# Designing a minibinder for a bacterial group 1 truncated hemoglobin

Our target is a bacterial group 1 truncated hemoglobin: MGSAKRAEYEEMGGQVILEHISKVFYDKIYEDPWLKQYFVNVPQEHIERQQVMFMQAALGGENLYCGQTPPAAHKHMYITDDLYRARQVLLDEAFVECNASQNLIEKWLRIDDAFFNRIVKASPQDCQVRYKSDTILDFPRPLH

Our starting minibinder: GPLSPEKEQTLLEMHLIFIHNRGGIGDNPEEAYALAKEILEYWPDAPEVPEAQRLKDEAERKINQ

Every structure and binding outcome here is a computer prediction, and none is a measurement.

## 1. T10Y and H15Q

Relative to the starting design, T10Y and H15Q make the binder a far poorer predicted partner for the target. The binder's T10, in its first helix, rests against target I111 and A114, while its H15 only grazes target R118. The variant has no reliable placement, so we cannot read its contacts. Tyrosine may be too large for the threonine's space, though either change could be responsible.

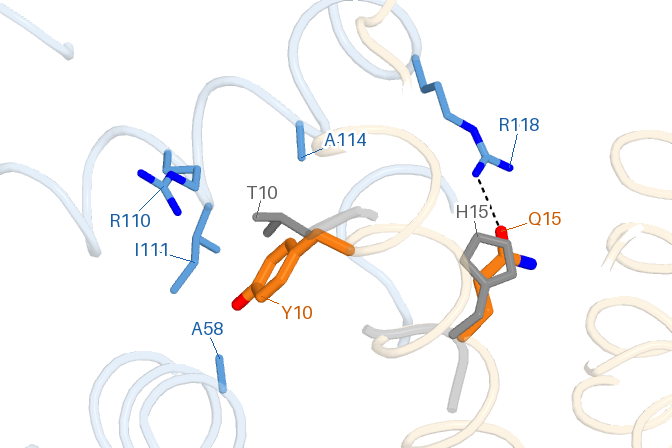
T10Y and H15Q near target A58, R110, I111, A114 and R118, with old side chains gray, new ones orange and target residues blue. Each close-up shows one of several predicted models, with close polar atoms joined by dashes; some don't hold up in repeat predictions, and the text doesn't count them.

## 2. F18D and E38Y

With F18D and E38Y in place, the binder is predicted to underperform the working design, still our starting sequence, by a wide margin. Binder F18 nestles among target F54, Y65, T69, P70 and F115, and E38, on the second helix, forms a salt bridge with target R118. The variant finds no convincing pose. We have put a charge into a largely nonpolar pocket and removed a charge pair, and both are plausible costs.

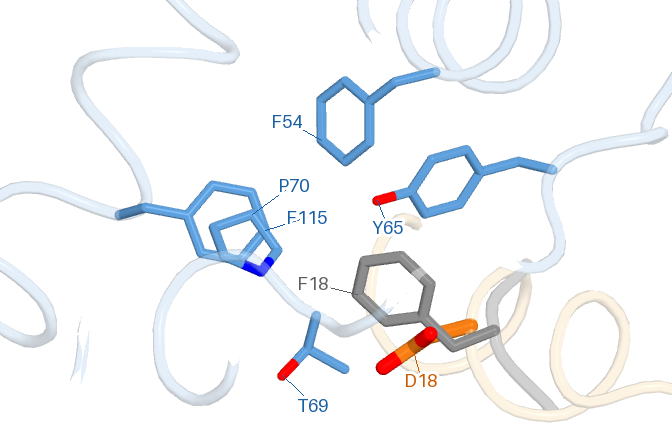
F18D, with the variant laid onto the earlier pose, among target F54, Y65, T69, P70 and F115.

## 3. E13L and Y42L

The predicted affinity conferred by E13L and Y42L trails far behind that of the working design. Binder E13 just brushes target K5, and Y42, on the second helix, lies against target R118. Leucine offers those positive residues neither a negative charge nor an aromatic face. But the model cannot place this variant with confidence, and such modest contacts do not clearly explain so large a loss.

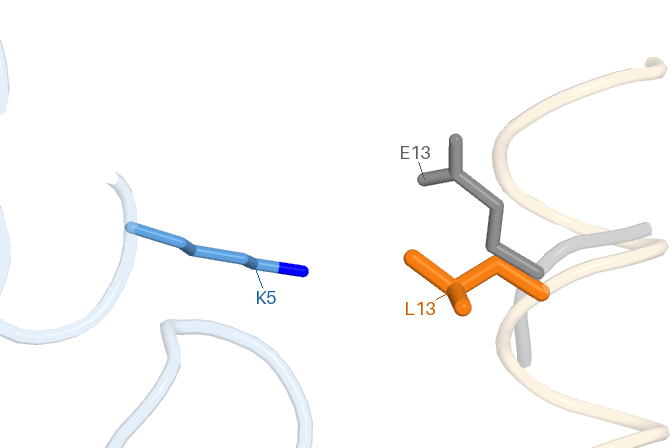
E13L beside target K5.

## 4. L11R and N21E

The binder with L11R and N21E should bind the target far less avidly than the working design. Binder L11 makes a hydrophobic contact with target F115, and N21 skims the target loop at N63, Y65 and C66. No dependable complex emerges. Both changes introduce charge, and I suspect arginine is a poor substitute for leucine against that ring.

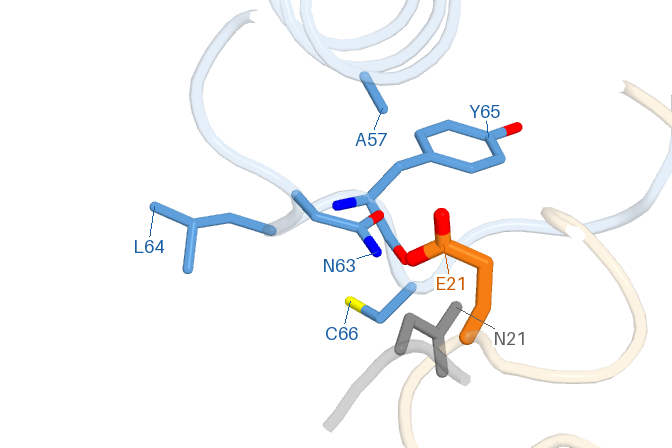
N21E near target A57, N63, L64, Y65 and C66.

## 5. K7D and E30A

For the K7D and E30A variant, predicted affinity falls sharply relative to the working design. Binder K7 lies against target D113 and A114. The aspartate leaves them for a salt bridge with target R110, which binder E6 now touches too. Position 30 has no lasting target contact either way.

So a new salt bridge does not guarantee a gain. Perhaps aspartate is unwelcome near the target's negative D113, or E30 matters within the binder itself.

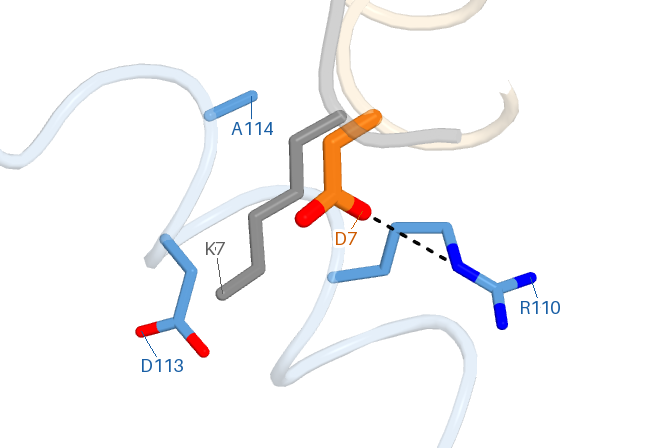
K7D with target R110, D113 and A114.

## 6. M14F and F18H

Relative to the working design, M14F and F18H make a much weaker binder in the model. Binder M14 fits against target F54, A58 and F115, sharing both phenylalanines with F18, a helical turn away. The variant's position on the target is uncertain. A rigid ring may not fit where flexible methionine does, and histidine is smaller and more polar than the phenylalanine it replaces.

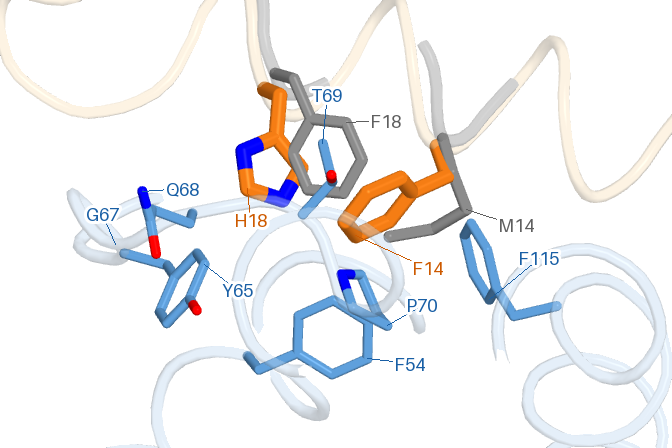
F18H and M14F with target F54, Y65, G67, Q68, T69, P70 and F115.

## 7. I17E and N21Y

With I17E and N21Y in place, the binder is expected to fall far short of the working design. Binder I17 covers target A57 and makes a backbone hydrogen bond with target N63, while N21 sits lightly beside the same loop. We get no trustworthy pose. Glutamate may be a poor match for alanine's methyl group, and tyrosine may crowd the loop.

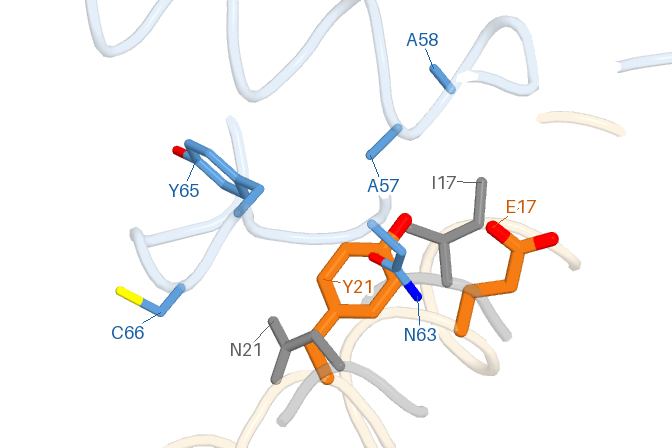
N21Y and I17E near target A57, A58, N63, Y65 and C66.

## 8. G1R and Y42R

The predicted affinity conferred by G1R and Y42R exceeds that of the working design. At the binder's N-terminus, arginine keeps glycine's backbone hydrogen bond with target N117 and adds contact with target F116. Binder T10 gains a hydrogen bond to target R110, while L3 loses its packing against target A114.

Now look at binder position 42. Tyrosine's contact with target R118 gives way to two positive charges close together, which ought to be unfavorable. The terminal arginine may more than compensate, but we have not seen it alone. We carry both changes forward.

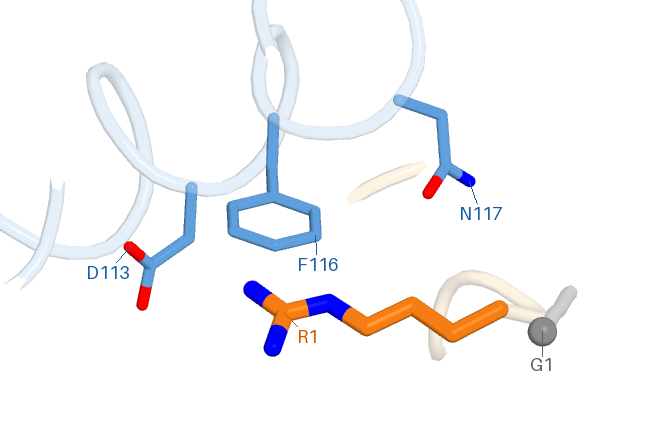
G1R with target D113, F116 and N117.

## 9. E6D and E38I

The binder with E6D and E38I should bind much less avidly than our updated working design. Binder E6 hardly reaches target R110, whereas D6 forms a salt bridge with it. Meanwhile, isoleucine at 38 gives up the bridge to target R118, and binder R1 loses its contacts with target F116 and N117. The two bridges may not be interchangeable, perhaps because E38 also offsets the positive charge of R42 beside R118.

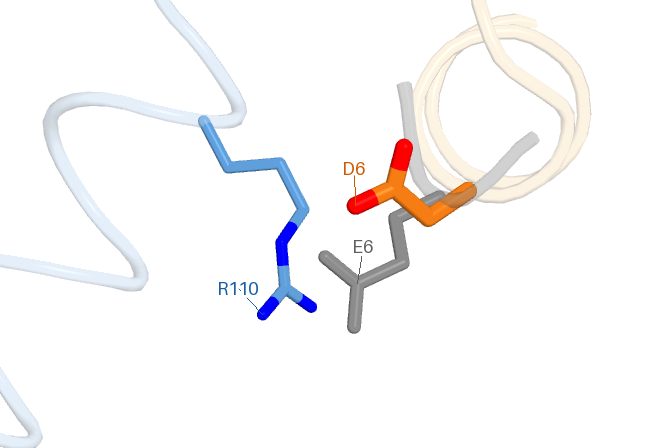
E6D with target R110.

## 10. H15E and F18H

For the H15E and F18H variant, computed affinity drops far below that of the working design. Binder H15 sits at the fringe of target R118, where glutamate might seem a sensible partner, yet the model cannot settle on a complex. Histidine at 18 has now accompanied a large loss with two different companion changes. That suggests, without proving it, that the pocket by target F54 and F115 prefers a less polar ring.

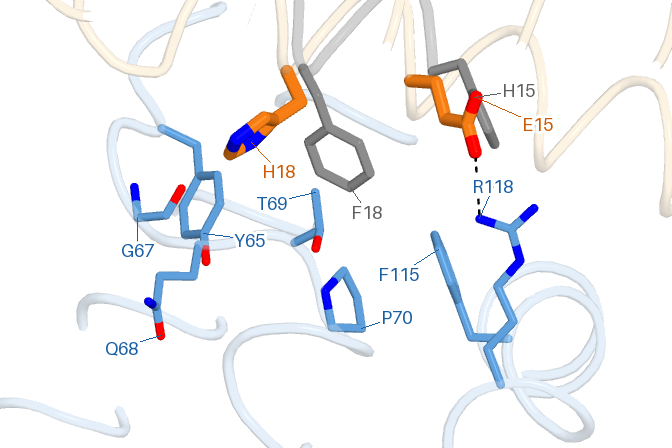
F18H and H15E with target Y65, G67, Q68, T69, P70, F115 and R118.

## 11. E6Q and F18W

Relative to the working design, E6Q and F18W leave us with a far poorer predicted binder. Glutamine removes a binder charge at the edge of target R110, and tryptophan puts a larger ring where F18 meets target F54, Y65, T69, P70 and F115. No reliable pose results. Since E6 makes so little contact, overfilling the pocket seems the likelier cause.

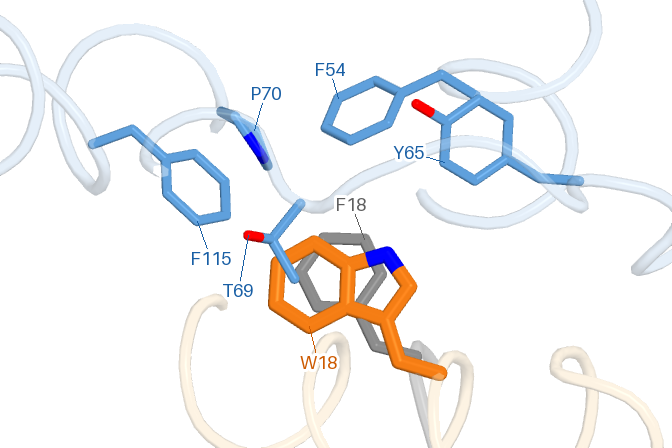
F18W among target F54, Y65, T69, P70 and F115.

## 12. K7S and G23L

With K7S and G23L in place, the binder is predicted to outperform the working design by a wide margin. In the working design, binder K7 touches target A114 and forms a salt bridge with target D113. Serine replaces these with a hydrogen bond to D113. Position 23 makes no steady target contact as glycine or leucine.

The effects spread along the helix. Binder L11 gains contact with target A114, and N21 now hydrogen bonds to the backbone of target N63 and Y65. In exchange, binder T10 and H20 lose hydrogen bonds with target R110 and N63, respectively, and binder R22 leaves target L64.

Small serine may let the helix seat better, and leucine, which favors helices more than glycine does, may steady its far end. We cannot divide the credit, and both changes join the working design.

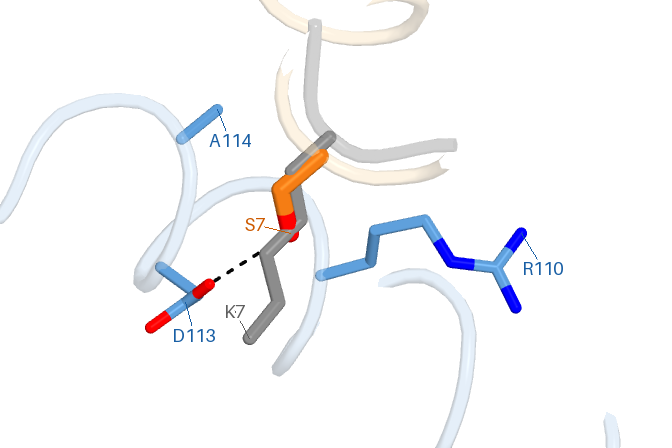
K7S with target R110, D113 and A114.

## 13. S7V and R22W

The predicted affinity conferred by S7V and R22W trails that of the new working design. Valine touches target R110, D113 and A114 but cannot make serine's hydrogen bond. Tryptophan rests on target T69, giving up the hydrogen bonds from binder R22 to the backbone of target Y65 and G67. Binder I25 also gains contact with target C66, while T10 loses target A114. The added packing apparently does not repay the lost polar bonds.

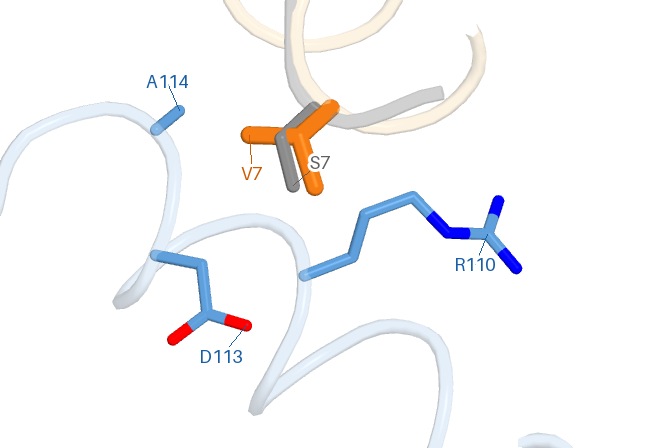
S7V with target R110, D113 and A114.

## 14. L16F and F18Y

The binder with L16F and F18Y should bind less avidly than the working design. Binder position 16 stays out of steady contact with the target. Tyrosine at 18 keeps target F54, Y65, T69 and P70 but loses F115. This is the mildest setback among our designs altering F18, which fits tyrosine's similar shape, though its hydroxyl may still disturb the fit.

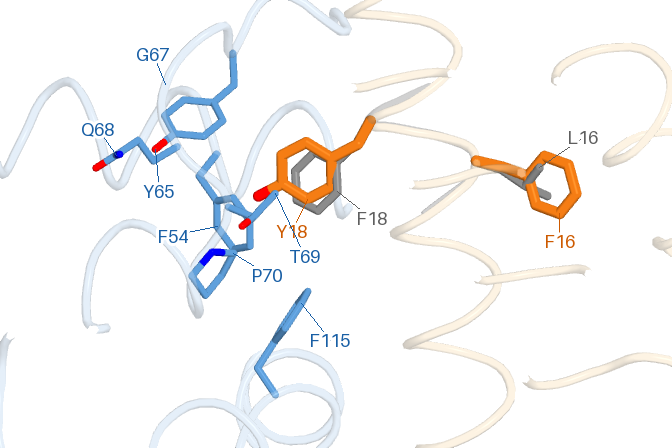
F18Y and L16F with target F54, Y65, G67, Q68, T69, P70 and F115.

## 15. R22F and E38D

For the R22F and E38D variant, expected affinity falls relative to the working design. The binder's shorter D38 keeps the salt bridge with target R118. Phenylalanine at 22, like tryptophan, trades hydrogen bonds to the backbone of target Y65 and G67 for contact with T69. That repeated trade suggests the loop is better served by arginine's hydrogen bond donors than by a ring.

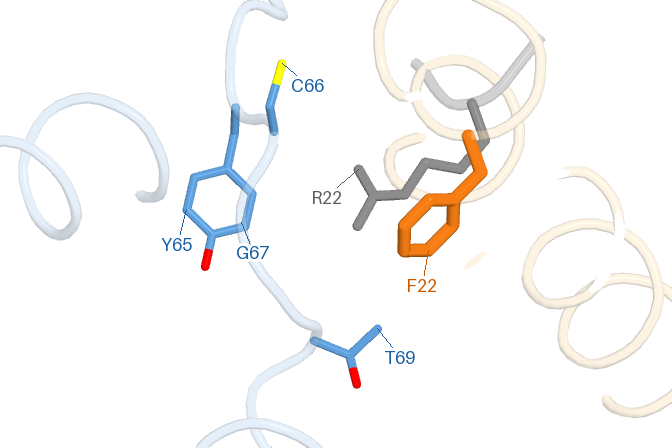
R22F with target Y65, C66, G67 and T69.

## 16. L3Q and E6P

Relative to the working design, L3Q and E6P make a poorer predicted binder. Binder L3 lightly touches target D113, A114 and N117, and glutamine keeps no steady contact there. Binder E6 lies against target R110, whereas proline meets D113 and A114. Binder R1 loses target F116 and N117, and S7 loses its hydrogen bond to D113. Proline's constrained backbone may redirect the start of the helix and displace these anchors.

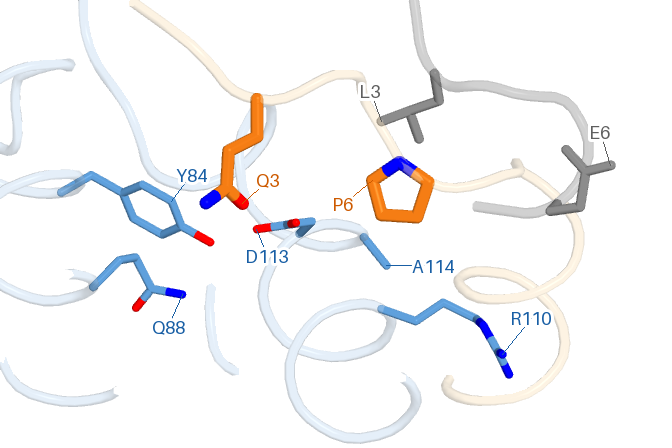
L3Q and E6P, with the old binder laid onto the new pose, near target Y84, Q88, R110, D113 and A114.

## 17. I17F and R22Y

With I17F and R22Y in place, the binder is predicted to underperform the working design badly. Binder I17 contacts target M1, A57 and A58. Phenylalanine keeps only A57 of these and leans on target N63 without the former backbone hydrogen bond. Tyrosine at 22 again swaps the loop hydrogen bonds for contact with target T69.

Binder L3 and S7 now press against target D113, F18 gains target Q68 but loses F115, and N21 loses its bond to target N63. The bulky ring at 17 may be shifting the helix out of its seat.

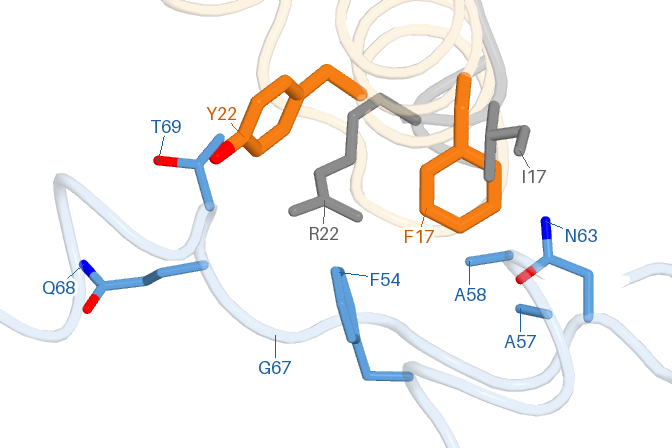
I17F and R22Y with target F54, A57, A58, N63, G67, Q68 and T69.

## What this target wants

Our best design is design 12, which carries G1R, K7S, G23L and Y42R: RPLSPESEQTLLEMHLIFIHNRLGIGDNPEEAYALAKEILERWPDAPEVPEAQRLKDEAERKINQ

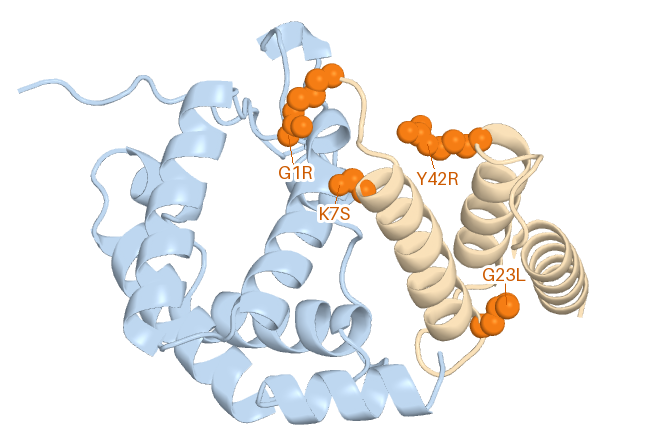
The final complex, with the target pale blue, the binder pale orange and side chains that differ from the start as orange spheres.

Its interface is modelled with confidence, and it is predicted to bind far better than the start. Because the changes came in pairs, our preferences for single positions remain inferences.

The predictions favor a closely fitted, largely nonpolar face on the binder's first helix. That means T10 against target R110, I111 and A114, L11 against A114 and F115, M14 against F54, A58 and F115, and I17 against M1, A57 and A58. Binder F18 fills the neighboring pocket, and every design replacing it fares worse.

Around that face, they favor polar anchors. At one end, binder R1 meets target F116 and N117 and forms a salt bridge with D113, S7 hydrogen bonds to D113, and E6 lies against R110. At the other, binder N21 and R22 hydrogen bond to the backbone of the target loop from N63 to G67, with helix-friendly L23 just beyond. On the second helix, an acidic residue at 38 pairs with target R118. The binder's R42 nearby may simply be tolerated.

The predictions disfavor charge or extra bulk in the nonpolar face, aromatic rings at binder position 22, and changes that dislodge the N-terminus. They also caution us against chasing a salt bridge to target R110, since both designs that gain one give up other contacts and are predicted to bind far worse.